Design review of a minibinder against a DUF1795 domain-containing protein

The target was a DUF1795 domain-containing protein: MVRFLLSLVPVLFCSTLLQAQAWQQFGVRQFGFTFDVPPGFVLAQRSDQGAAFQGENDAFLAVWGARLGNASFPAEIEHRMIEDEKVGWKLTYRRVTPRWASYSGIRNGQIRYVRAIAICNDRAALFTINYSRSEKVPYDPVVVRMVRSLKVEGC

The starting binder was: QKFSRSPMDLFFQALANYPNIPAKTIKKLTAKAKKLAAKSGEEDEELAFARFFKKLIEEEAERLAQ

Co-folded model of the target and the binder:
């Protein structure tokens, strides 16, 4: 009887580990874009305009759509960088183009990485991922994949 | 000013600015902001929600920083 119970436990752990290691695709229907969510990030908030996820060690991911109004895409992103600086982020990297932008900074031992892409001429898709500065090395490839995964489905 | 923000843009930006607040607390603040917005009588209830949520999350962040 005990020998049969021991053989069931490894199967349960294997199934749990496989799910925790998988990247999962999500979409934001109202803005028409998709992105991949890293393993270990759990959905915390969702709407037709975006989603937020909680990771381990206070890691945080939010992905959402924004309207540009009358602003150009680069002007909108520059404005968001200024807002981040006002709440204490020290920006250490920034690249802004007409169609995409990335910037990152440090605050209180945390790194924030922001990626944005233009959607047509009037909207943008953005993600913000925050993680501990001590975890920068394992997060570097995670950020690269997040950036590559952020895709517009159409105009 | 030529920059404008939708209510949900404001909501996600507020979440991103205070990522260390526990998820249980965020759910509580979200529910409280929804109640305040519903009772506010404002025409744009979604915008009222986003403003109340921003205020509540900033107050919580200040409290946790003490």
């Amino acid at each position: 009887m005990v020998r049969f119970l021991l053989s069931l436990v490894p199967v349960l752990f294997c199934s749990t580990l496989l799910q925790a290691q998988a990247w999962q695709q999500f979409g934001v229907r109202q803005f028409g874009f998709t992105f991949d969510v890293p393993p270990g990030f759990v959905l915390a908030q969702r709407s037709d305009q975006g989603a937020a996820f909680q990771g381990e060690n206070d890691a945080f991911l939010a992905v959402w759509g924004a309207r540009l109004g009358n602003a150009s895409f680069p002007a909108e992103i520059e404005h968001r960088m200024i807002e981040d600086e006002k709440v204490g982020w020290k920006l250490t990297y920034r690249r802004v183009t007409p169609r995409w932008a990335s910037y990152s900074g440090i605050r209180n031992g945390q790194i924030r990485y922001v990626r944005a892409i233009a959607i047509c001429n009037d909207r943008a898709a953005l993600f913000t991922i925050n993680y501990s500065r001590s975890e920068k090395v394992p997060y570097d490839p995670v950020v690269v994949r997040m950036v590559r995964s952020l895709k517009v489905e159409g105009c | 000013q030529k920059f404008s923000r939708s209510p949900m843009d404001l909501f996600f930006q507020a979440l991103a600015n205070y990522p260390n607040i526990p998820a249980k607390t965020i759910k509580k603040l979200t529910a409280k902001a929804k109640k305040l917005a519903a009772k506010s009588g404002e025409e744009d209830e979604e915008l009222a929600f986003a403003r109340f949520f921003k205020k509540l999350i900033e107050e919580e962040a200040e409290r946790l920083a003490q």

All structures and effects were computed, not measured, with each outcome drawn from a comparison of predicted interfaces.

Round 1. For the L15G variant, the interface was predicted to bind about as well as before, and the starting design remained the current lead. In binder helix 1, Leu15 had only grazed target Gln45, Ala52 and Phe60, which may explain why its side chain could be spared. Elsewhere, binder Arg5 lost its salt bridges, while Lys2 and Ser4 gained hydrogen bonds that perhaps compensated.

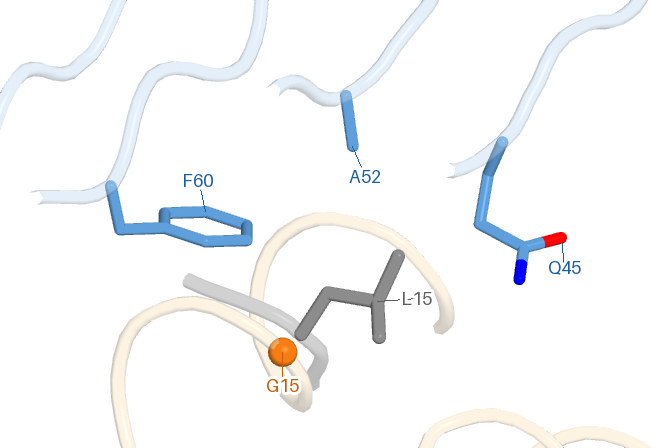
L15G is shown with the old side chain in gray, the new residue in orange, and target Gln45, Ala52 and Phe60 in blue. The close-ups each come from a single predicted structure, whose polar contacts are dashed; the text follows the consensus of the predictions, so the two can differ.

Round 2. The variant with F3Y and D9I was predicted to lose much of its affinity and was dropped. In the binder's N-terminal loop, Tyr3 kept the phenylalanine's packing against target Ala71, Ala75, Glu76 and His79. In helix 1, Ile9 lay against target Trp64 and Ala66 but could not replace the aspartate's hydrogen bond to Trp64 or salt bridge to Arg80. That loss seemed the likelier cause, although neither mutation was tested alone.

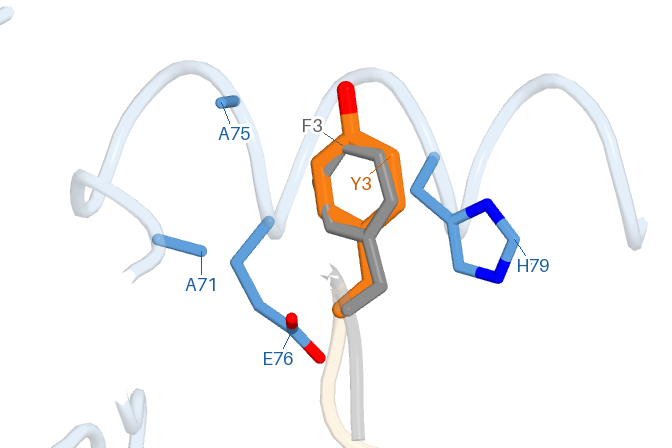
F3Y is shown with target Ala71, Ala75, Glu76 and His79.

Round 3. Together, I21V and I26V helped predicted binding, and the variant became the current lead. In the binder loop after helix 1, Val21 brushed target Gln54, where isoleucine had made no lasting contact. In helix 2, Val26 rested on target Gln45 as its predecessor had. These small differences did not explain the gain.

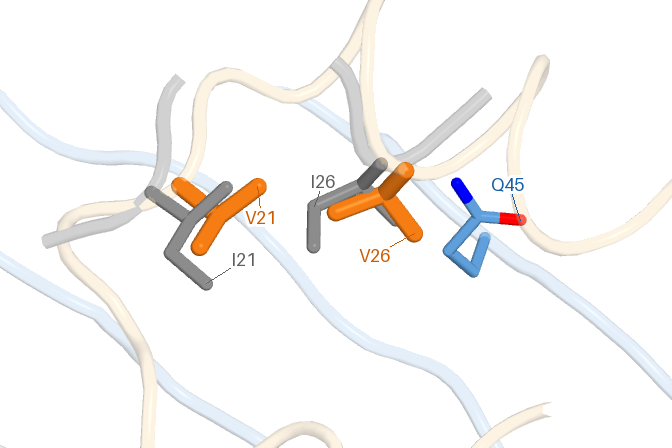
I21V and I26V are shown with target Gln45.

Round 4. Once N20Q was in the sequence, computed affinity was essentially unchanged, so the current lead stood. Neither amide side chain at this binder loop position held on to the target. A hydrogen bond from binder Gln13 to target Asp84 disappeared at no evident cost.

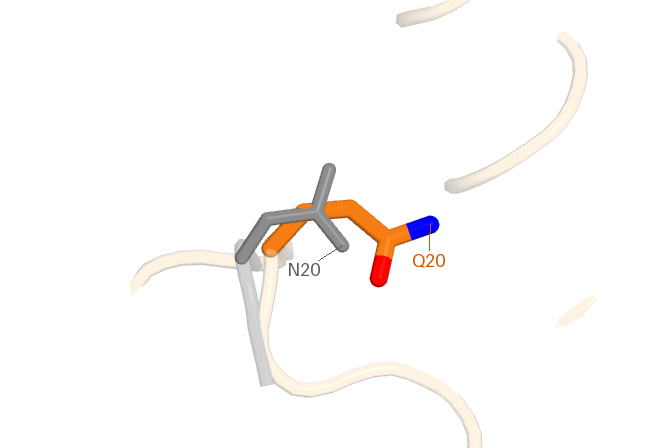
N20Q is shown, with no target residue near enough to draw.

Round 5. Our model estimated that E43K did not appreciably change binding, and it was not kept. This binder loop residue had no stable target contact with either charge, which probably made the reversal harmless.

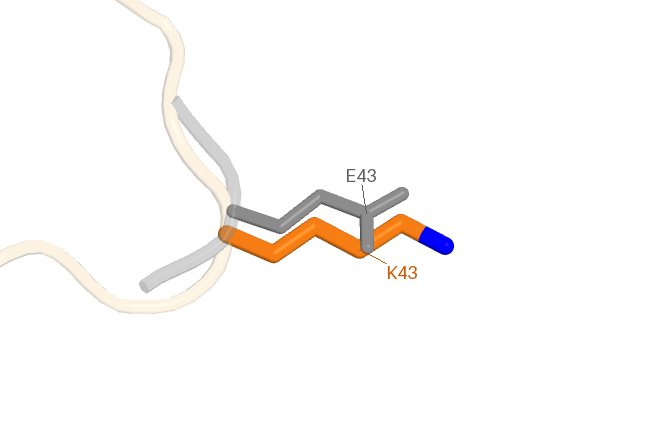
E43K is shown, with no target residue within drawing range.

Round 6. For the variant with D9N and F12W, the interface was predicted to bind far worse, and both were discarded. Binder Asn9 kept the hydrogen bond to target Trp64 and added one to Glu76, but a neutral amide could not form the salt bridge with Arg80. Further along helix 1, Trp12 covered target Gly50, Ala51 and Trp64, as phenylalanine had, and also reached Ala52. Binder Arg5 lost its salt bridge to target Glu83. The missing charge, the larger ring or both could have been responsible.

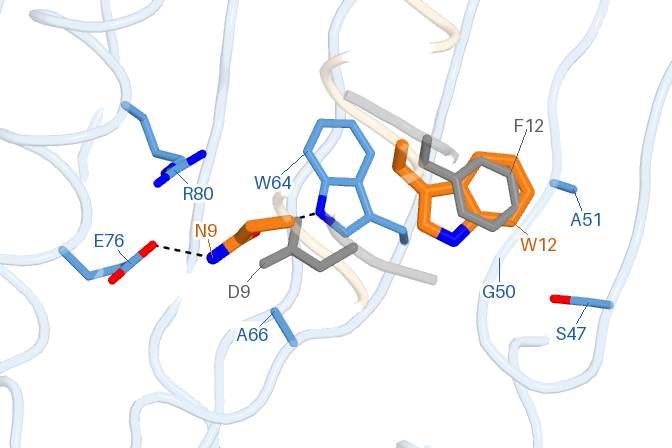
D9N and F12W are shown with target residues including Gly50, Ala51, Trp64, Glu76 and Arg80.

Round 7. The R5K variant was predicted to lose affinity and was set aside. From the binder's N-terminal loop, Arg5 had formed salt bridges with target Glu76 and Glu83 and lain against Arg80 despite their like charges. Lys5 merely skimmed target His79. Positive charge alone was apparently insufficient, perhaps because arginine's flat guanidinium group can both stack and donate hydrogen bonds in several directions.

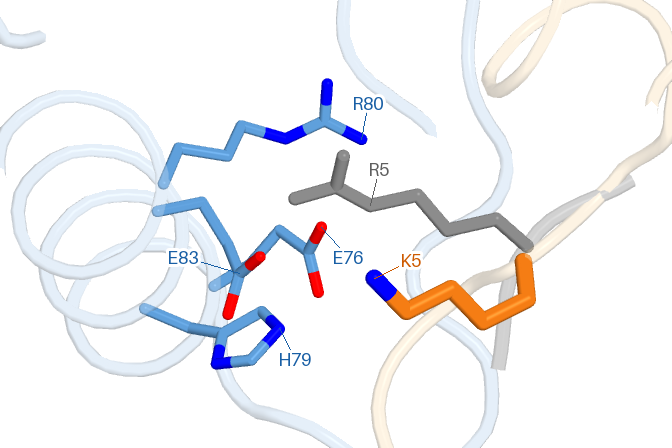
R5K is shown with target Glu76, His79, Arg80 and Glu83.

Round 8. The combination of M8Y, F12Y, L15S and N17I hurt predicted binding severely and was rejected. The variant could not be placed reliably on the target, so its contacts were unknown. In the current lead, these helix 1 residues all had target partners: Met8 met Gln49, Phe12 covered the patch by Trp64, Leu15 lay on Gln45 and Phe60, and Asn17 formed hydrogen bonds with Arg107 and Arg112. No single mutation could be blamed.

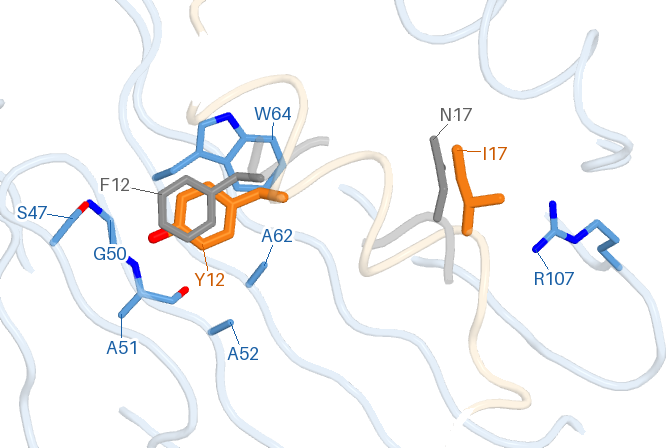
F12Y and N17I are shown with target residues including Gly50, Ala51, Trp64 and Arg107.

Round 9. Once A16E was in the sequence, expected affinity was far lower, and alanine stayed. Binder Ala16, in helix 1, had made a backbone hydrogen bond to target Arg112, whereas the variant had no dependable binding position. Despite the nearby arginine, a long, charged side chain probably fitted poorly beside target Phe60 and Trp64.

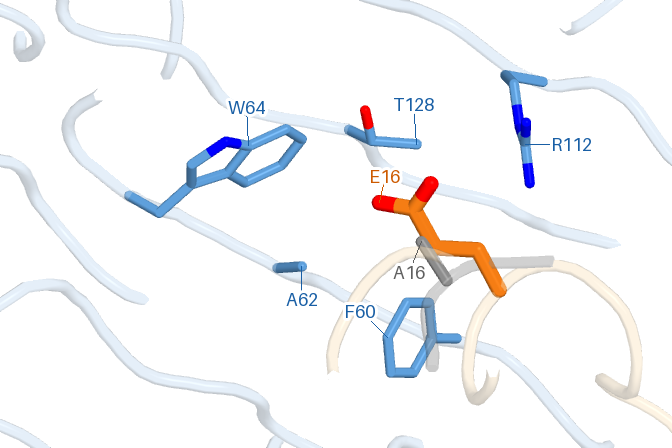
A16E is shown with target Phe60, Ala62, Trp64, Arg112 and Thr128.

Round 10. Our model estimated that S4E, A14S, T30I and K39E together boosted binding, and all four entered the current lead. None of the replaced residues had engaged the target consistently. Binder Glu4, in the N-terminal loop, now lightly touched target Arg67, and Ile30 in helix 2 grazed target Gln45. Binder Ser14 in helix 1 and Glu39 in helix 2 stayed out of contact. Binder Asp9 and Gln13 gained packing against target Ala66 and Trp64, respectively. Charge attraction or better seating of helix 1 may have contributed, but the credit belonged to the set.

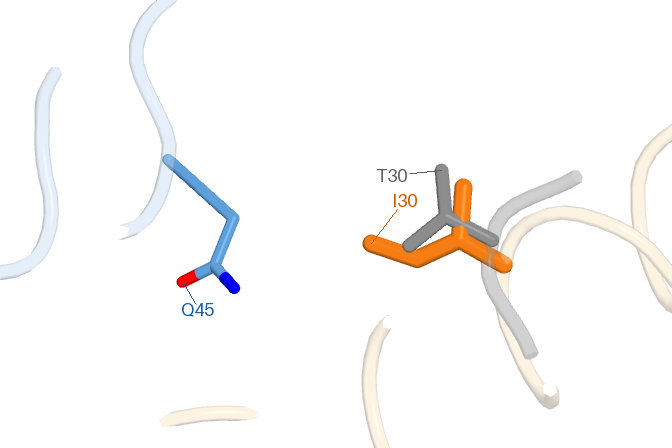
T30I is shown with target Gln45.

Round 11. For the E46L variant, the interface was predicted to bind better, making it the current lead. Neither residue at this position in binder helix 3 made lasting target contact, and binder Asn17 lost its hydrogen bonds to target Arg107 and Arg112. The contacts therefore did not explain the improvement, though an effect on the binder's own fold was possible.

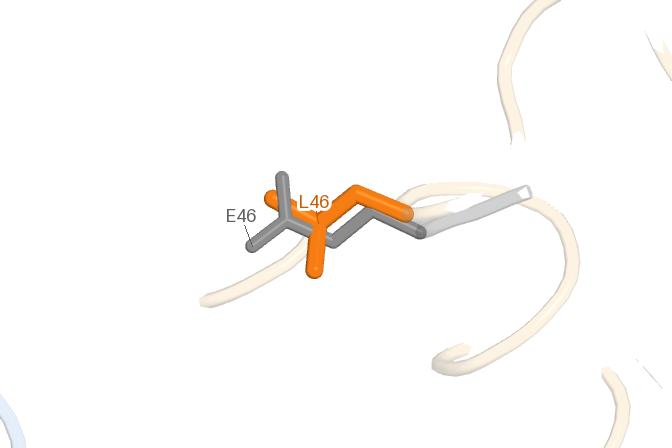
E46L is shown, with no target residue close enough to include.

Round 12. The P19Y variant was predicted to lose a great deal of affinity and was not kept. Binder Pro19, in the loop after helix 1, had rested against target Phe60, but with tyrosine no trustworthy complex emerged. Proline's compact ring and restricted backbone may both have suited this site.

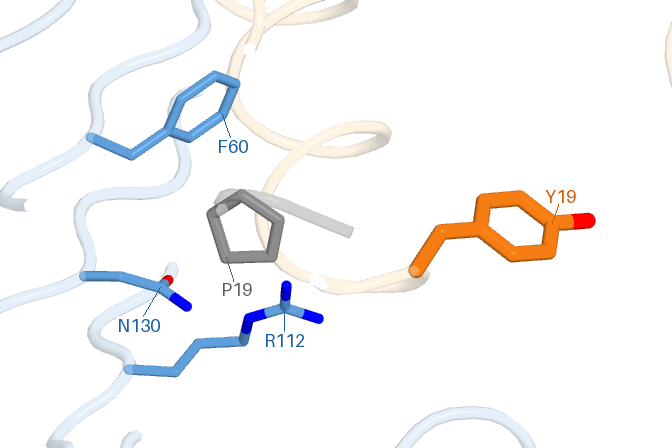
P19Y is laid onto the earlier design's pose, with target Phe60, Arg112 and Asn130.

Round 13. The pairing of F3Y and N17Q was roughly neutral for modelled binding, leaving the current lead in place. Binder Tyr3 gained a hydrogen bond to target Glu76 but gave up packing against Ala71 and Ala75. Where binder Asn17 had made only glancing contacts, Gln17 formed hydrogen bonds with target Asp84 and Arg107 and leaned on Val87. The new contacts brought no net benefit, but the tolerance of Tyr3 pointed further toward D9I as the problem in round 2.

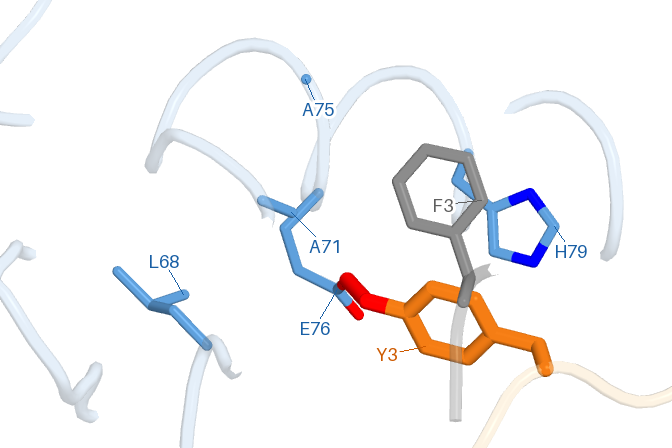
F3Y is shown with target Leu68, Ala71, Ala75, Glu76 and His79.

Round 14. Once D9E, F12Y, A23L and I30M were in the sequence, predicted affinity was far lower, and none was retained. Binder Glu9 preserved the aspartate's contacts, while Tyr12 added hydrogen bonds to target Gln45, Ser47 and Gly50. In helix 2, Leu23 settled against target Ala44, and Met30 grazed Gln45 as isoleucine had. Binder Gln13 lost its hydrogen bond to target Arg80, but the contacts did not clearly account for so large a drop.

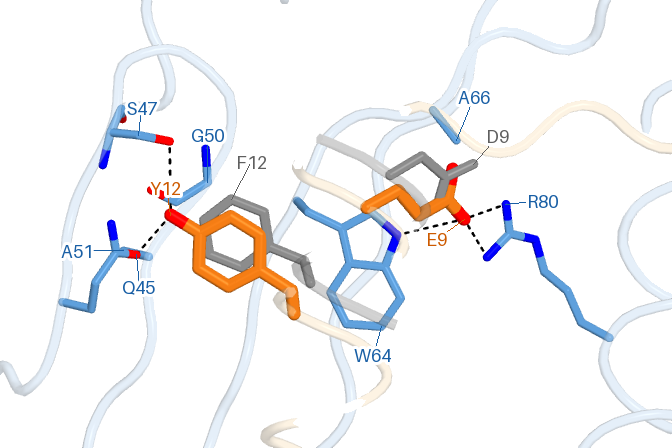
D9E and F12Y are shown with target residues including Gln45, Ser47, Gly50, Trp64 and Arg80.

Round 15. Our model estimated that R5Y, L15F, P19F and I30L greatly diminished binding, and the set was discarded. The binder's placement became uncertain, so no new contacts could be assigned. Binder Leu15 and Ile30 had both bordered target Gln45, while Arg5 had paired with target Glu83 and Pro19 with Phe60. Rounds 7 and 12 made the changes at positions 5 and 19 plausible causes.

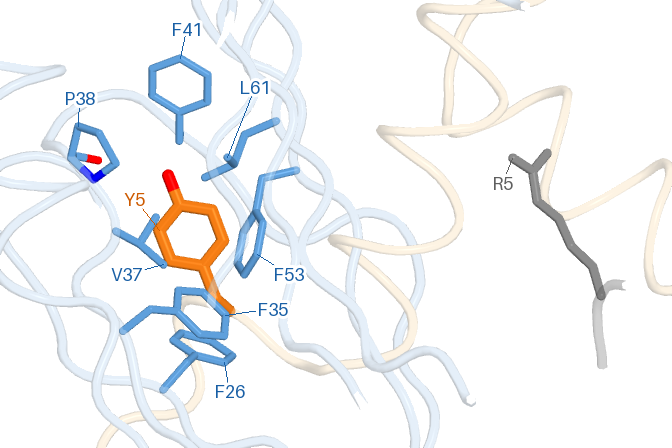
R5Y is laid onto the earlier design's pose, with target residues including Phe26, Phe35, Phe41 and Phe53.

Round 16. For the N17F variant, the interface was predicted to bind much as before, and asparagine stayed. Binder Phe17 replaced glancing contacts with packing against target Glu83, Asp84, Val87 and Arg112, plus a backbone hydrogen bond to Arg107. Binder Gln13 lost its hydrogen bond to target Arg80, possibly offsetting the gain.

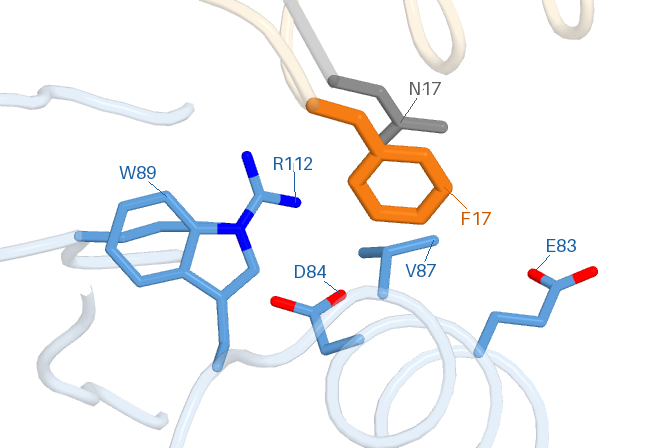
N17F is shown with target Glu83, Asp84, Val87, Trp89 and Arg112.

Round 17. The variant with D9G and L15S was expected to lose affinity sharply and was dropped. It had no reliable bound arrangement. Glycine removed the binder carboxylate that had engaged target Trp64 and Arg80, and may also have loosened helix 1, while serine replaced the leucine lying on target Gln45. Since an earlier design had tolerated L15G, D9G was the stronger suspect.

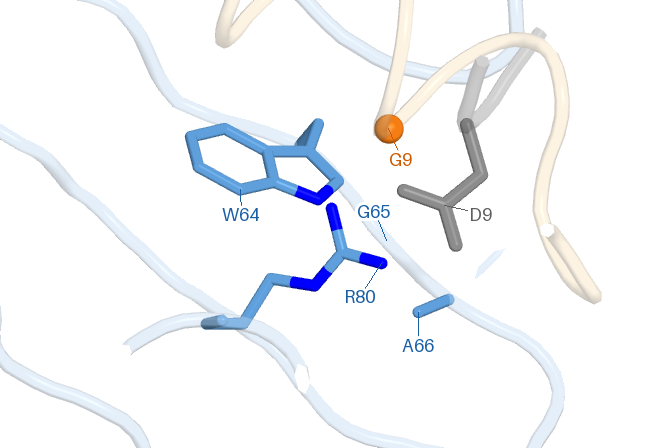
D9G is shown with target Trp64, Gly65, Ala66 and Arg80.

Round 18. Together, L15F and V26I hurt computed binding badly, and the current lead was unchanged. Binder Phe15 extended the leucine's packing from target Gln45 to Ala52 and Phe60, while Ile26, like valine, only brushed Gln45. Binder Gln13 lost its hydrogen bond to target Arg80, and Ala16 its packing against target Trp64. The added bulk may have shifted helix 1, although the two mutations were not separated.

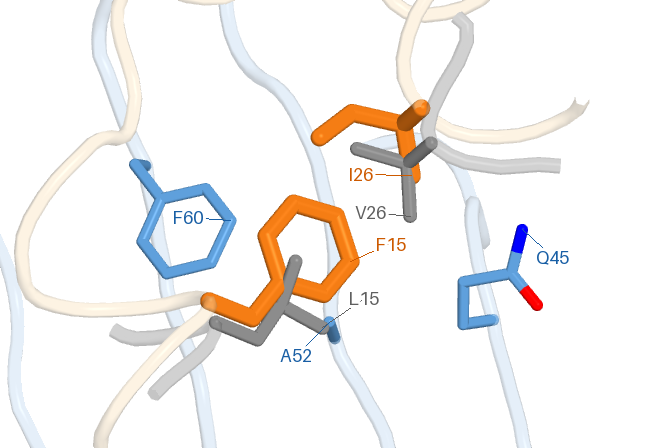
L15F and V26I are shown with target Gln45, Ala52 and Phe60.

Round 19. Once Q1G, F3L, R5W and F12M were in the sequence, modelled affinity was far lower, and the variant was rejected. It could not be positioned with confidence. Binder Gln1 had scarcely met target Asn70, but Phe3 and Arg5 had gripped the target helix bearing Glu76 and Glu83, and Phe12 had covered target Gly50, Ala51 and Trp64. Disturbing both patches at once was a plausible cause.

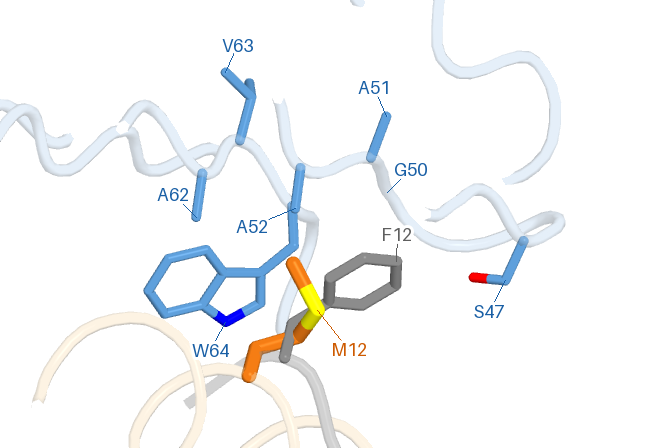
F12M is shown with target residues including Gly50, Ala51, Ala52 and Trp64.

The best design came from round 11 and carried S4E, A14S, I21V, I26V, T30I, K39E and E46L. It had a confidently modelled interface and was predicted to bind far better than the start.

Its sequence was: QKFERSPMDLFFQSLANYPNVPAKTVKKLIAKAKKLAAESGEEDELLAFARFFKKLIEEEAERLAQ

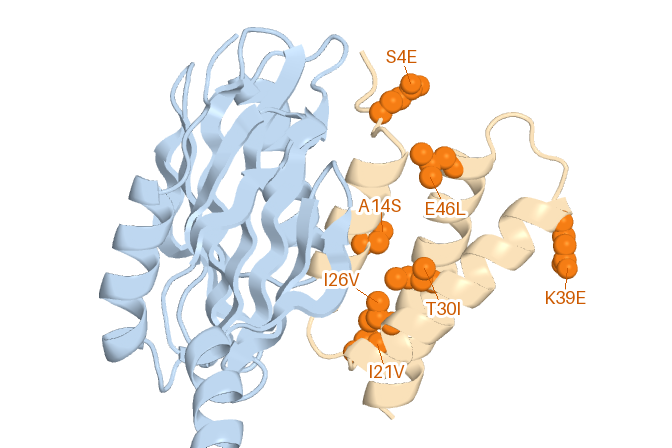
The final complex is shown with the target in pale blue, the binder in pale orange, and side chains that differ from the start as orange spheres.

The predictions favored preserving the binding face of helix 1 and its flanking loops. At binder position 9, they favored a short, acidic aspartate facing target Trp64 and Arg80, and at position 12, a phenylalanine over target Gly50, Ala51 and Trp64, although both positions were only changed in combinations. Single mutations gave firmer support to binder Arg5 against target Arg80 and Glu83, a small Ala16 beside target Trp64 and Thr128, and a compact Pro19 on target Phe60. An aromatic residue at binder position 3 suited the target helix at Glu76 and His79. Binder Met8, Gln13 and Leu15 completed the interface, while position 17 accepted both polar and aromatic side chains.

The predictions argued against lysine at position 5, glutamate at 16, an aromatic ring at 19 and, less certainly, added bulk at 12 or 15. Extra hydrogen bonds or packing did not by themselves signal better predicted binding. The gains came from mutations at the rim or away from the target that left the central side chains intact.